# Substitutions in an antibody Fv modelled against a Pseudoalteromonas DUF4878 protein

The target was a DUF4878 domain-containing protein from Pseudoalteromonas, possibly a single domain of it. The site was a largely polar surface of helices, strands and loops.

Target sequence: MSYIRSMLIATCALFLMACGDDGPDIKGDTNTPEFAAITFFHAMYNDQDLEKVMEMSTPKLARIIQSYGSTKQFARNVINMQFDSVNLEVDQTSRSVRKIYGDNATITLIFSGQLNGNKVDDMRSIKLIKVKSTWFVEKIIDDPYGR

Starting Fv: VH: DVQLQESGPSLVKPSQTLSLTCSVTGDSIIRSSWSWIRKFPGNRLEYMGYVDSEGNQYYNPSLKSRISITRDTSKNQYYLDLNSVTTEDTATYYCANNSLSYWGQGTLVTVSA VL: DIVLTQSPATLSVTPGNSVSLSCRASQSVGFALHWYQQKSHESPRLLIKYASELVSGIPSRFSGSGSGTDFTLSINSVETEDFGMYFCQQSSQLPKTFGGGTKLEIK

The two are predicted to dock like this:
């Protein structure tokens, strides 16, 4: 469901390009906290791209990620989740956990993935902040039960 | 500025092992995952697998148990071994980071008697 | 494996005209769809990542759209250096897979 909403945003931005003022690039339709959160975890798990993950993080989170030396070490020790590959969706059944207040957002993601041939599912809430029109991951909120 | 360069023989006989080296400069290989990709005649690209930051591997099931990807962090290199090759393994072989954003220039390997 | 089907296989265009290249996935890949250009005797060059994110240094005449199963690469006002092969690639599931390519050639 989340990709359908994001696709509609991208499609609407294309059709609204003529209605857009002198403002931001038409790619601003992908400038959402949902897109930032999804792409952050795709880069972490599906690409193992440390540089991209740090680029999408606040400076404080990026320093923490860098101190672990790799996406695998950060994911294992800080997030307590590992995947060989993962599909990510915004949890639309819990609208109370999707909160956007100005430049702050909290998004709940559903992780559906594989690890060593086994299905692994989990959830996390992601805190993001917007800085100069770009959303950055600030914090990954742990579940006390390992979810 | 990350650069990758493939090296190894350009001709391999059937049933032998194809062995390639990727030399990485401008970044340390211990912090990321590194991949091999090949392009067959006719423009078909195949992702072969990766070695990750912990030295663990993923291999495309299409290569079954013929593939091995290893690394030497002291040389900043990683390697492809493909066993029991046939003429169908003739391709241009590329090394790349695992996000496939940085690629080597490629090396053509021909498998021929 | 996720199959990516690119169409058309060959696209002939006069420089200055605009074109769109299609990539269709056999199942949803979300936004994990990327576009590459490959010219003769060169390695693939990443143009667009995550469906629509233009890579730094790539001309703004390139753009991408789509999510899920249907994706489009658009080139506004094709230039002579744009001729070559274009591939889509998904990173949603292992193994990563590529489309069969679209050859962009001068009309």
């Amino acid at each position: 469901m989340s990709y359908i909403r994001s696709m509609l945003i991208a499609t609407c931005a294309l059709f609204l390009m003529a209605c857009g003022d002198d403002g931001p690039d038409i790619k601003g339709d992908t400038n959402t906290p949902e897109f930032a959160a999804i792409t952050f975890f795709h880069a972490m798990y599906n690409d193992q791209d440390l540089e991209k993950v740090m680029e999408m993080s606040t400076p404080k989170l990026a320093r923490i990620i860098q101190s672990y030396g790799s996406t695998k070490q950060f994911a294992r020790n800080v997030i307590n989740m590992q995947f060989d590959s993962v599909n990510l969706e915004v949890d639309q059944t819990s609208r109370s956990v999707r909160k956007i207040y100005g430049d702050n957002a909290t998004i709940t993601l559903i992780f559906s993935g594989q690890l060593n041939g086994n299905k692994v599912d989990d959830m996390r809430s992601i805190k993001l902040i917007k800085v100069k029109s770009t959303w950055f991951v600030e914090k990954i909120i742990d579940d006390p039960y390992g979810r | 500025d990350v650069q990758l360069q493939e090296s190894g023989p350009s001709l391999v006989k059937p049933s032998q092992t194809l062995s390639l080296t990727c030399s990485v400069t401008g970044d340390s290989i211990i912090r990321s995952s590194w991949s091999w990709i090949r392009k067959f005649p006719g423009n078909r690209l195949e992702y072969m697998g990766y070695v990750d930051s912990e030295g663990n591997q993923y291999y495309n099931p299409s290569l079954k148990s013929r593939i091995s990807i290893t690394r030497d962090t002291s040389k900043n290199q990683y390697y492809l071994d493909l066993n029991s090759v046939t003429t169908e393994d003739t391709a241009t072989y590329y090394c790349a980071n695992n996000s496939l954003s940085y690629w080597g220039q490629g090396t053509l390997v021909t498998v021929s008697a | 494996d996720i199959v990516l089907t690119q169409s058309p296989a060959t696209l002939s265009v006069t420089p200055g005209n605009s074109v769109s290249l299609s990539c269709r996935a056999s199942q949803s890949v979300g936004f994990a769809l990327h576009w590459y250009q490959q010219k003769s005797h060169e390695s693939p060059r990443l143009l667009i990542k995550y469906a629509s994110e233009l890579v730094s240094g790539i001309p703004s005449r390139f753009s991408g759209s789509g999510s899920g199963t249907d994706f489009t690469l658009s080139i506004n006002s094709v230039e002579t250096e744009d001729f070559g092969m274009y591939f889509c690639q998904q990173s949603s599931q292992l193994p990563k897979t590529f489309g069969g390519g679209t050859k962009l050639e001068i009309k």

Numbering runs sequentially along each chain, with binder residues marked VH or VL. All structures and changes in binding came from computation, not experiment. Each design was built on the best so far, the incumbent, and replaced it only by scoring above it.

## 1. VH 33, 53 and 98; VL 28

The first design changed VH serine 33 to methionine, serine 53 to leucine and asparagine 98 to aspartate, and VL serine 28 to asparagine. The old VH residues hydrogen-bonded to the target: Ser33 to Gln48, Ser53 to Ser70, and Asn98 to Gln48 and the Asp47 backbone. VL Ser28 had no stable contact.

It scored far below the incumbent, without a reliable pose. Placing an acid beside target Asp47 was one possible cause.

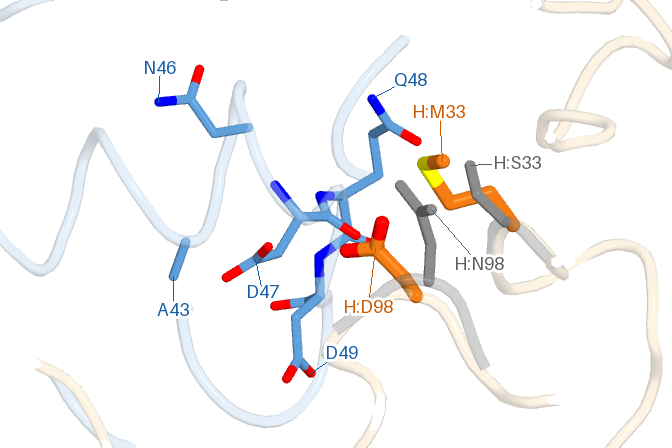
VH serine 33 to methionine and asparagine 98 to aspartate, overlaid on the earlier pose near target Asp47 and Gln48, with old side chains gray, new ones orange and target residues blue. Each close-up shows one of several predicted models, with close polar atoms joined by dashes; the discussion ignores those that don't recur across predictions.

## 2. VH 32 and 53; VL 91 and 94

The substitutions were VH serine 32 to threonine and serine 53 to asparagine, with VL serine 91 to glutamate and leucine 94 to proline. Respectively, the old residues grazed target Gln48, hydrogen-bonded to Ser70, bonded through the backbone to Asn46, and packed against Asp84 and Ser85.

The score fell far below the incumbent's, and no dependable pose emerged. Added charge or a distorted CDR-L3 may have contributed.

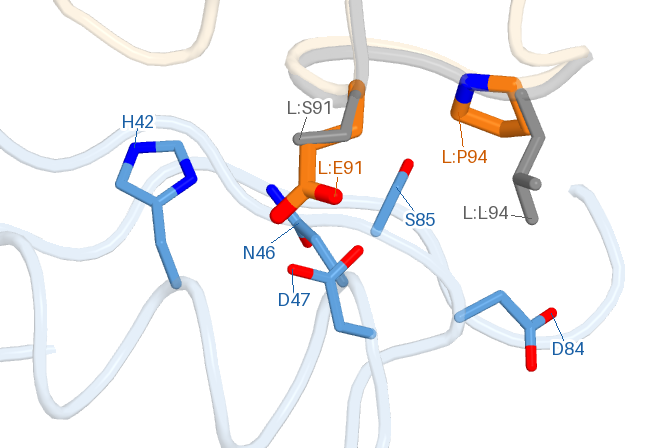
VL serine 91 to glutamate and leucine 94 to proline, overlaid on the earlier pose near target Asn46, Asp84 and Ser85.

## 3. VH 32, 52 and 54; VL 54

This design changed VH serine 32 to glutamate, aspartate 52 to asparagine and glutamate 54 to glutamine, and VL leucine 54 to tyrosine. VH Asp52 and Glu54 formed salt bridges with target Lys72 and Arg76, respectively. VH Ser32 brushed target Gln48, and VL Leu54 made no lasting contact.

It scored far below the incumbent and could not be placed confidently, plausibly because neutral amides cannot form those salt bridges.

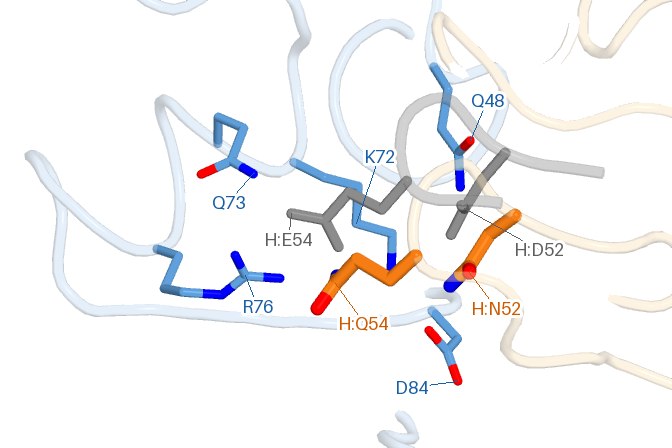
VH aspartate 52 to asparagine and glutamate 54 to glutamine, with target Lys72, Gln73 and Arg76.

## 4. VH 98

The sole substitution was VH asparagine 98 to arginine, in CDR-H3, where the amide bonded to target Gln48 and the Asp47 backbone.

The result scored far below the incumbent, with its pose uncertain. Despite the acidic surroundings, arginine was probably too long to replace a compact hydrogen-bonding group.

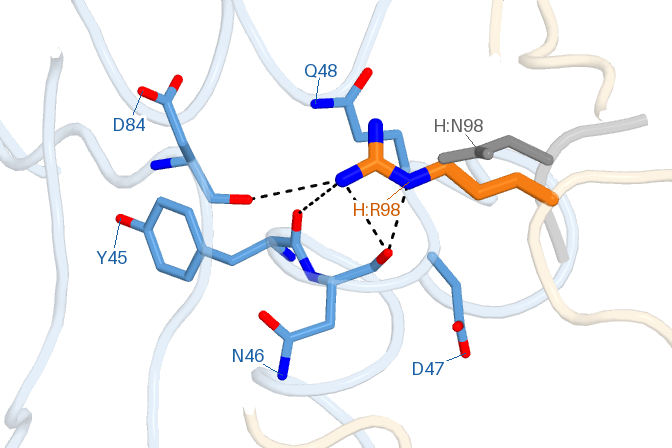
VH asparagine 98 to arginine, with target Asn46, Asp47 and Gln48.

## 5. VH 33

In CDR-H1, VH serine 33 to tyrosine replaced a residue that packed against and hydrogen-bonded to target Gln48.

This scored far below the incumbent and gave no trustworthy pose, suggesting too little room for an aromatic ring.

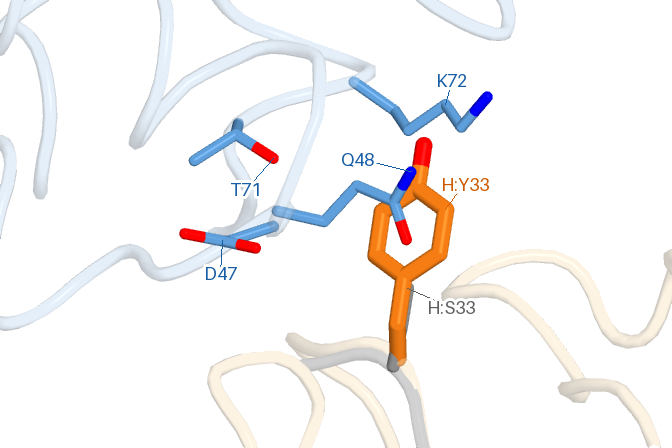
VH serine 33 to tyrosine, overlaid on the earlier pose near target Asp47 and Gln48.

## 6. VH 32; VL 96

VH serine 32 to asparagine was paired with VL lysine 96 to arginine. The serine skimmed target Gln48, while the lysine bonded to the target's Asn46 backbone and formed a salt bridge with Asp47.

The pair scored above the incumbent and was carried forward. VL Arg96 kept the lysine's interactions, and VH Asn32 reached the backbone of target Leu50. VH Arg31 now packed on that leucine, VH Tyr50 bonded to target Gln48, and VH Asn98 exchanged target Gln48 for the Asn46 backbone. VH Ser99 lost its packing on target Asp49, and VL Tyr50 its bond to target Ala43. The reorganized hydrogen bonds may explain the gain, but neither substitution was isolated.

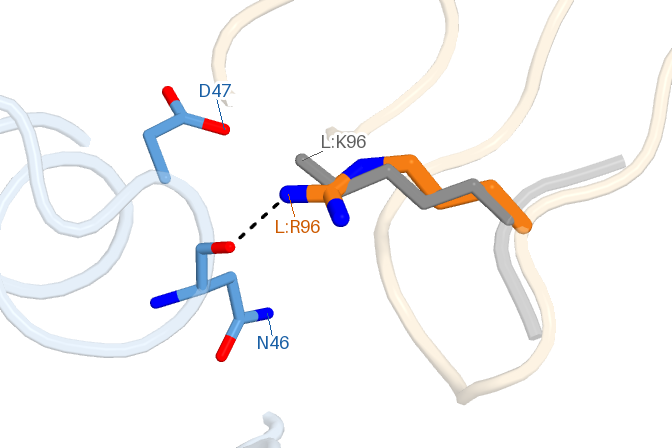
VL lysine 96 to arginine, with target Asn46 and Asp47.

## 7. VH 52 and 54

VH aspartate 52 to tyrosine and glutamate 54 to aspartate altered the CDR-H2 acids facing target Lys72, Gln73 and Arg76.

The design scored far below the incumbent, with no settled pose. Removing one charge and shortening the other's reach probably undermined the salt bridges.

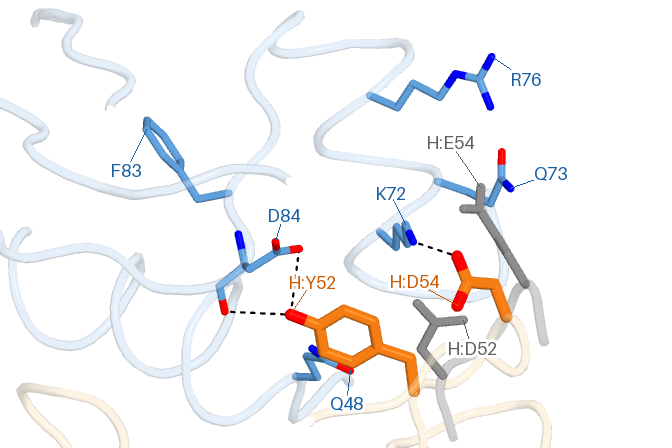
VH aspartate 52 to tyrosine and glutamate 54 to aspartate, with target Lys72, Gln73 and Arg76.

## 8. VL 31

VL phenylalanine 31 to valine removed a CDR-L1 ring lying against target Phe35 and Ile38.

It scored about level with the incumbent, which was retained. Valine made only slight contact with target Ile38, so the ring's packing apparently contributed little.

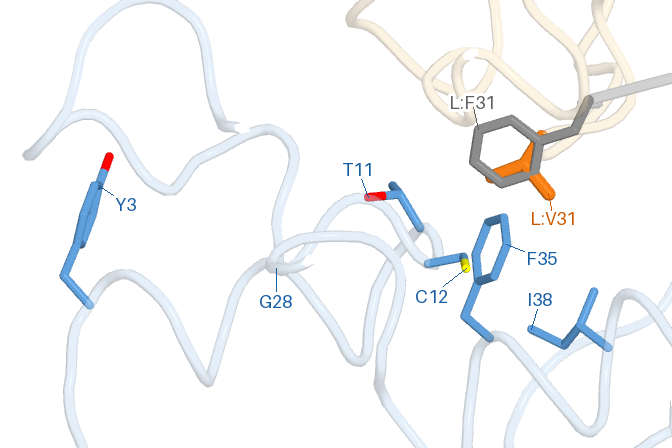
VL phenylalanine 31 to valine, with target Phe35 and Ile38.

## 9. VH 33; VL 49

VH serine 33 to asparagine accompanied the framework substitution VL lysine 49 to glutamine. The serine bonded to target Gln48, and the lysine sat near the like charge of target Lys52.

Together they scored far below the incumbent. VH Asn33 kept the Gln48 contacts and the charge repulsion disappeared, but VH Arg31, Tyr50 and Asp52 lost contacts with target Leu50, Gln48 and Lys72, respectively. The larger asparagine may have displaced its neighbours, although the VL change could also have mattered.

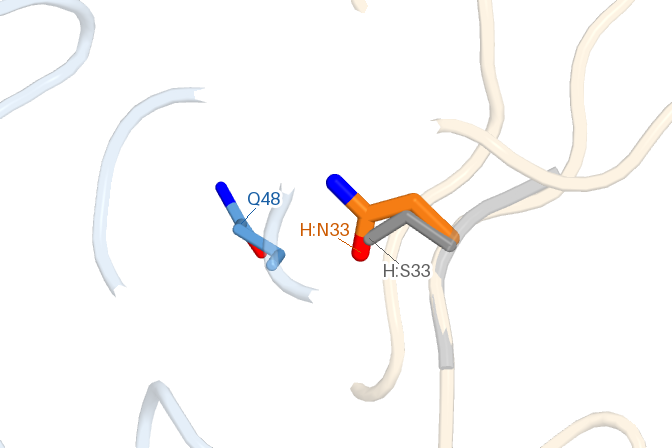
VH serine 33 to asparagine, with target Gln48.

## 10. VH 98 and 99; VL 31 and 50

Here VH asparagine 98 to aspartate and serine 99 to glycine joined VL phenylalanine 31 to leucine and tyrosine 50 to tryptophan. Both old VH residues packed on target Asp47, and both VL rings on target Phe35. VL Tyr50 also lay against target Thr39 and His42 and bonded to Asp47.

The combination scored far below the incumbent and lacked a credible pose. Target Asp47 would have lost a hydroxyl partner and gained an acidic neighbour, a plausible explanation.

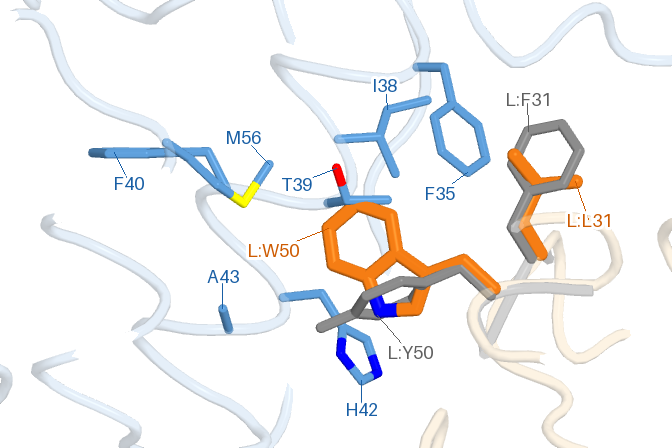
VL tyrosine 50 to tryptophan and phenylalanine 31 to leucine, overlaid on the earlier pose near target Phe35, Thr39 and His42.

## 11. VH 33, 52 and 53; VL 53

The design changed VH serine 33 to threonine, aspartate 52 to tyrosine and serine 53 to arginine, and VL glutamate 53 to aspartate. Respectively, these had bonded to target Gln48, paired with Lys72, grazed Ser70 and Lys72, and paired with Lys52.

Its score was far below the incumbent's, and its pose unresolved. Losing an acid and adding a base near target Lys72 may have caused repulsion.

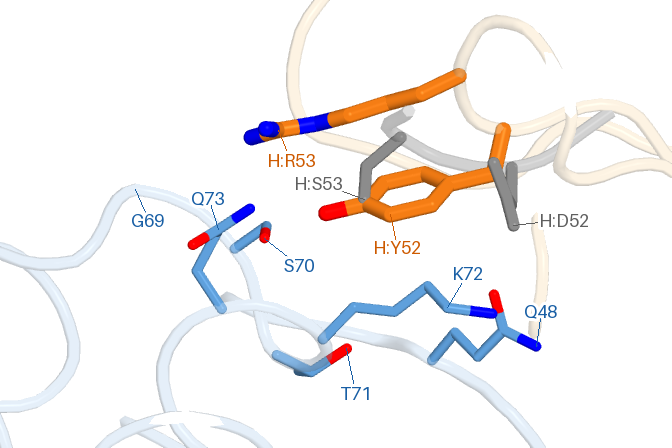
VH aspartate 52 to tyrosine and serine 53 to arginine, overlaid on the earlier pose near target Ser70 and Lys72.

## 12. VL 52

VL serine 52 to aspartate altered a CDR-L2 residue in light contact with target Gly28, Thr30 and Phe35.

It scored below the incumbent. The aspartate packed on target Thr30, but perhaps paid for shedding water without a charged partner.

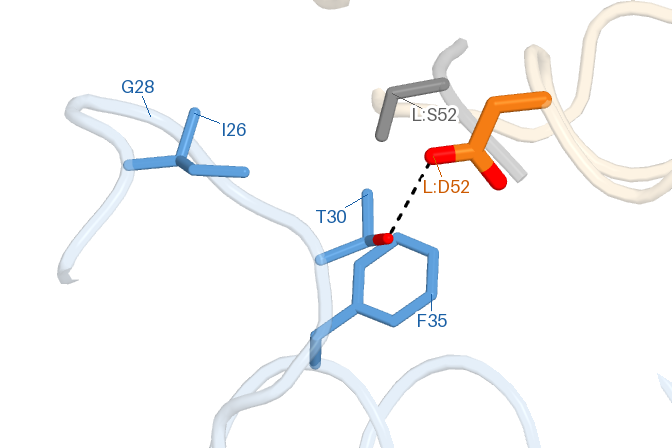
VL serine 52 to aspartate, with target Gly28, Thr30 and Phe35.

## 13. VH 52; VL 91

VH aspartate 52 to isoleucine was combined with VL serine 91 to asparagine. The aspartate paired with target Lys72, and the serine bonded to target His42 and Asn46.

This scored far below the incumbent, yielding no convincing pose. Either the missing charge or crowding at target His42 could have been responsible.

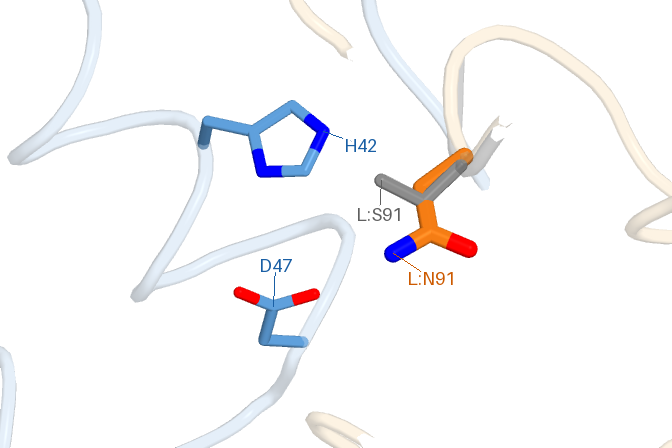
VL serine 91 to asparagine, overlaid on the earlier pose near target His42 and Asp47.

## 14. VL 92

VL serine 92 to asparagine lengthened a CDR-L3 residue that only brushed target His42, Asn46 and Ser85 through Asn87.

Scoring above the incumbent, it took its place. The new amide packed against and hydrogen-bonded to target Asn87, probably reaching a partner too distant for serine.

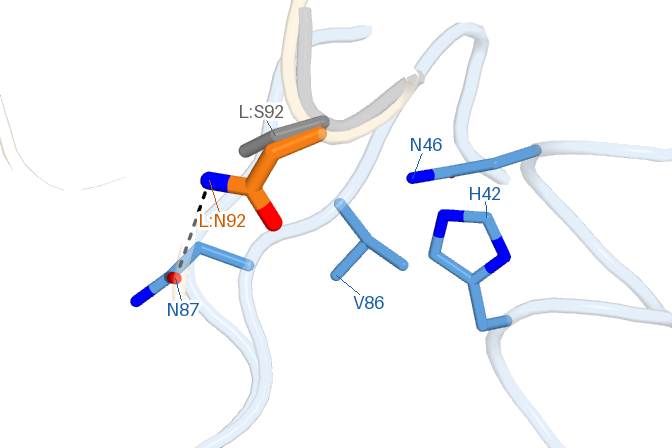
VL serine 92 to asparagine, with target Asn46, Val86 and Asn87.

## 15. VL 31 and 96

VL phenylalanine 31 to threonine came with the reversion of VL arginine 96 to lysine. The ring packed on target Ile26, Lys27, Phe35 and Ile38, and the arginine held target Asn46 and Asp47.

The design scored far below the incumbent. In a shifted pose, VL Thr31 packed only on target Phe35, VL Lys96 kept the salt bridge but not the Asn46 bond, and VL Leu94 left target Asp84. Because valine had been tolerated at VL 31, the reversion was the likelier cause, though threonine's polarity could have contributed.

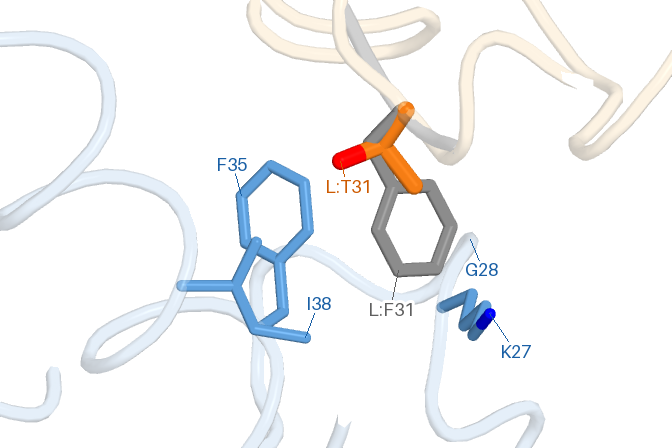
VL phenylalanine 31 to threonine near target Phe35 and Ile38, with the old binder overlaid on the new pose.

## 16. VH 33 and 53; VL 52 and 53

The substitutions were VH serine 33 to alanine and serine 53 to alanine, with VL serine 52 to proline and glutamate 53 to glutamine. In that order, the old residues bonded to target Gln48, skimmed Ser70 and Lys72, grazed Thr30, and formed a salt bridge with Lys52.

The set scored above the incumbent and was adopted. VH Ala33 still packed on target Gln48, and VH Ala53 brushed target Ser70. VL Pro52 packed on target Gly28 and Phe35, and VL Gln53 on target Thr30, while VL Phe31 left target Ile26. The new CDR-L2 packing may have outweighed the lost hydrogen bond and salt bridge, but individual contributions were not separated.

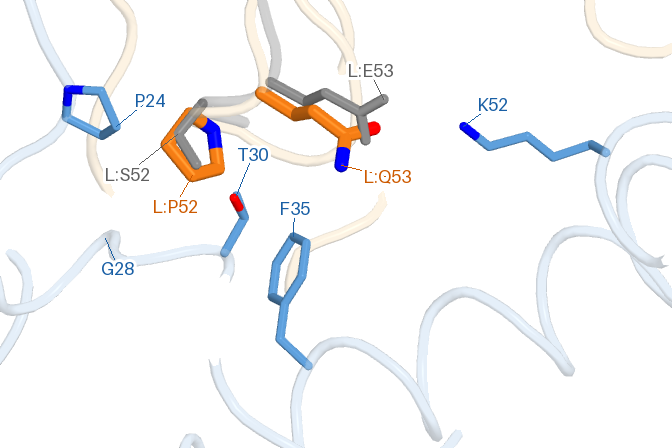
VL serine 52 to proline and glutamate 53 to glutamine near target Gly28, Thr30, Phe35 and Lys52, with the old binder overlaid on the new pose.

## 17. VH 52; VL 92

VH aspartate 52 to tyrosine and VL asparagine 92 to threonine replaced the partners of target Lys72 and Asn87, respectively.

The pair scored below the incumbent. The pose moved, with VH Tyr52 packing on target Gln48 and Ser70 and bonding to Thr71. VH Ala33 lost target Gln48, VH Glu54 lost its salt bridge to target Arg76, and VL Thr92 packed on target Asn87 without a hydrogen bond. The tyrosine's contacts apparently did not repay these losses.

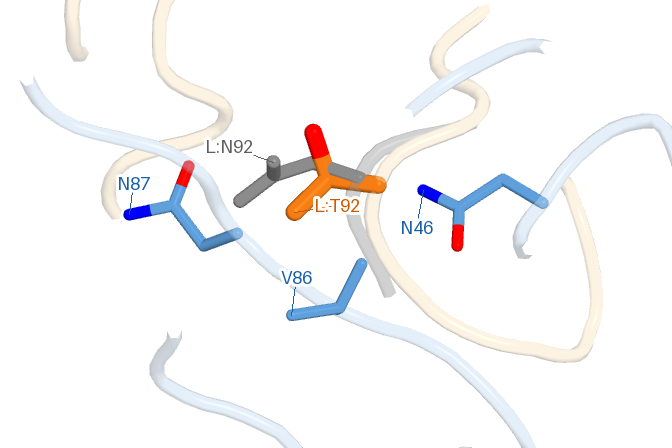
VL asparagine 92 to threonine, with target Asn46, Val86 and Asn87.

## The best design and what the predictions favored

Design 16 was the best overall, scoring far above the start with a confidently predicted interface. It carried VH Asn32, Ala33 and Ala53, and VL Pro52, Gln53, Asn92 and Arg96.

Final Fv: VH: DVQLQESGPSLVKPSQTLSLTCSVTGDSIIRNAWSWIRKFPGNRLEYMGYVDAEGNQYYNPSLKSRISITRDTSKNQYYLDLNSVTTEDTATYYCANNSLSYWGQGTLVTVSA VL: DIVLTQSPATLSVTPGNSVSLSCRASQSVGFALHWYQQKSHESPRLLIKYAPQLVSGIPSRFSGSGSGTDFTLSINSVETEDFGMYFCQQSNQLPRTFGGGTKLEIK

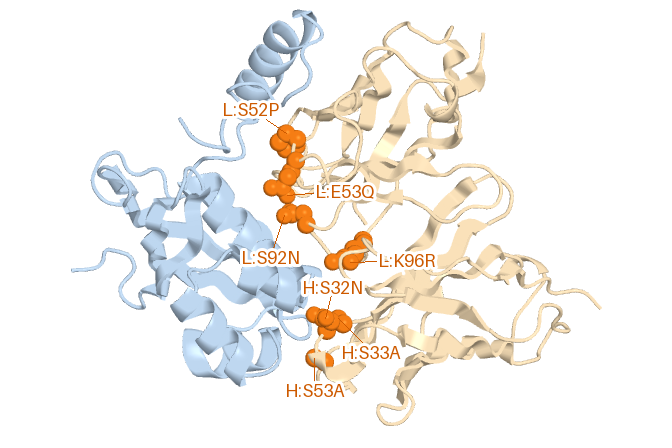
The final complex, with the target pale blue, the binder pale orange and side chains differing from the start as orange spheres.

The predictions favored close polar contacts around target Asn46, Asp47 and Gln48: a compact amide at VH 98, serine or alanine at VH 33, serine at VL 91 and probably arginine at VL 96. Acids at VH 52 and 54 suited target Lys72 and Arg76, although neither was changed alone. Asparagine at VL 92, facing target Asn87, was the only isolated improvement. The best design also bonded VH Asn32 to the target's Leu50 backbone, packed VL Tyr50 and Pro52 on target Phe35, and rested VL Leu94 on target Asp84 and Ser85.

The ring at VL 31 and the salt bridge from VL 53 appeared dispensable. The predictions argued against bulk at VH 33, arginine at VH 98 and aspartate at VL 52, and, from combined substitutions only, against aspartate at VH 98 or loss of the CDR-H2 acids.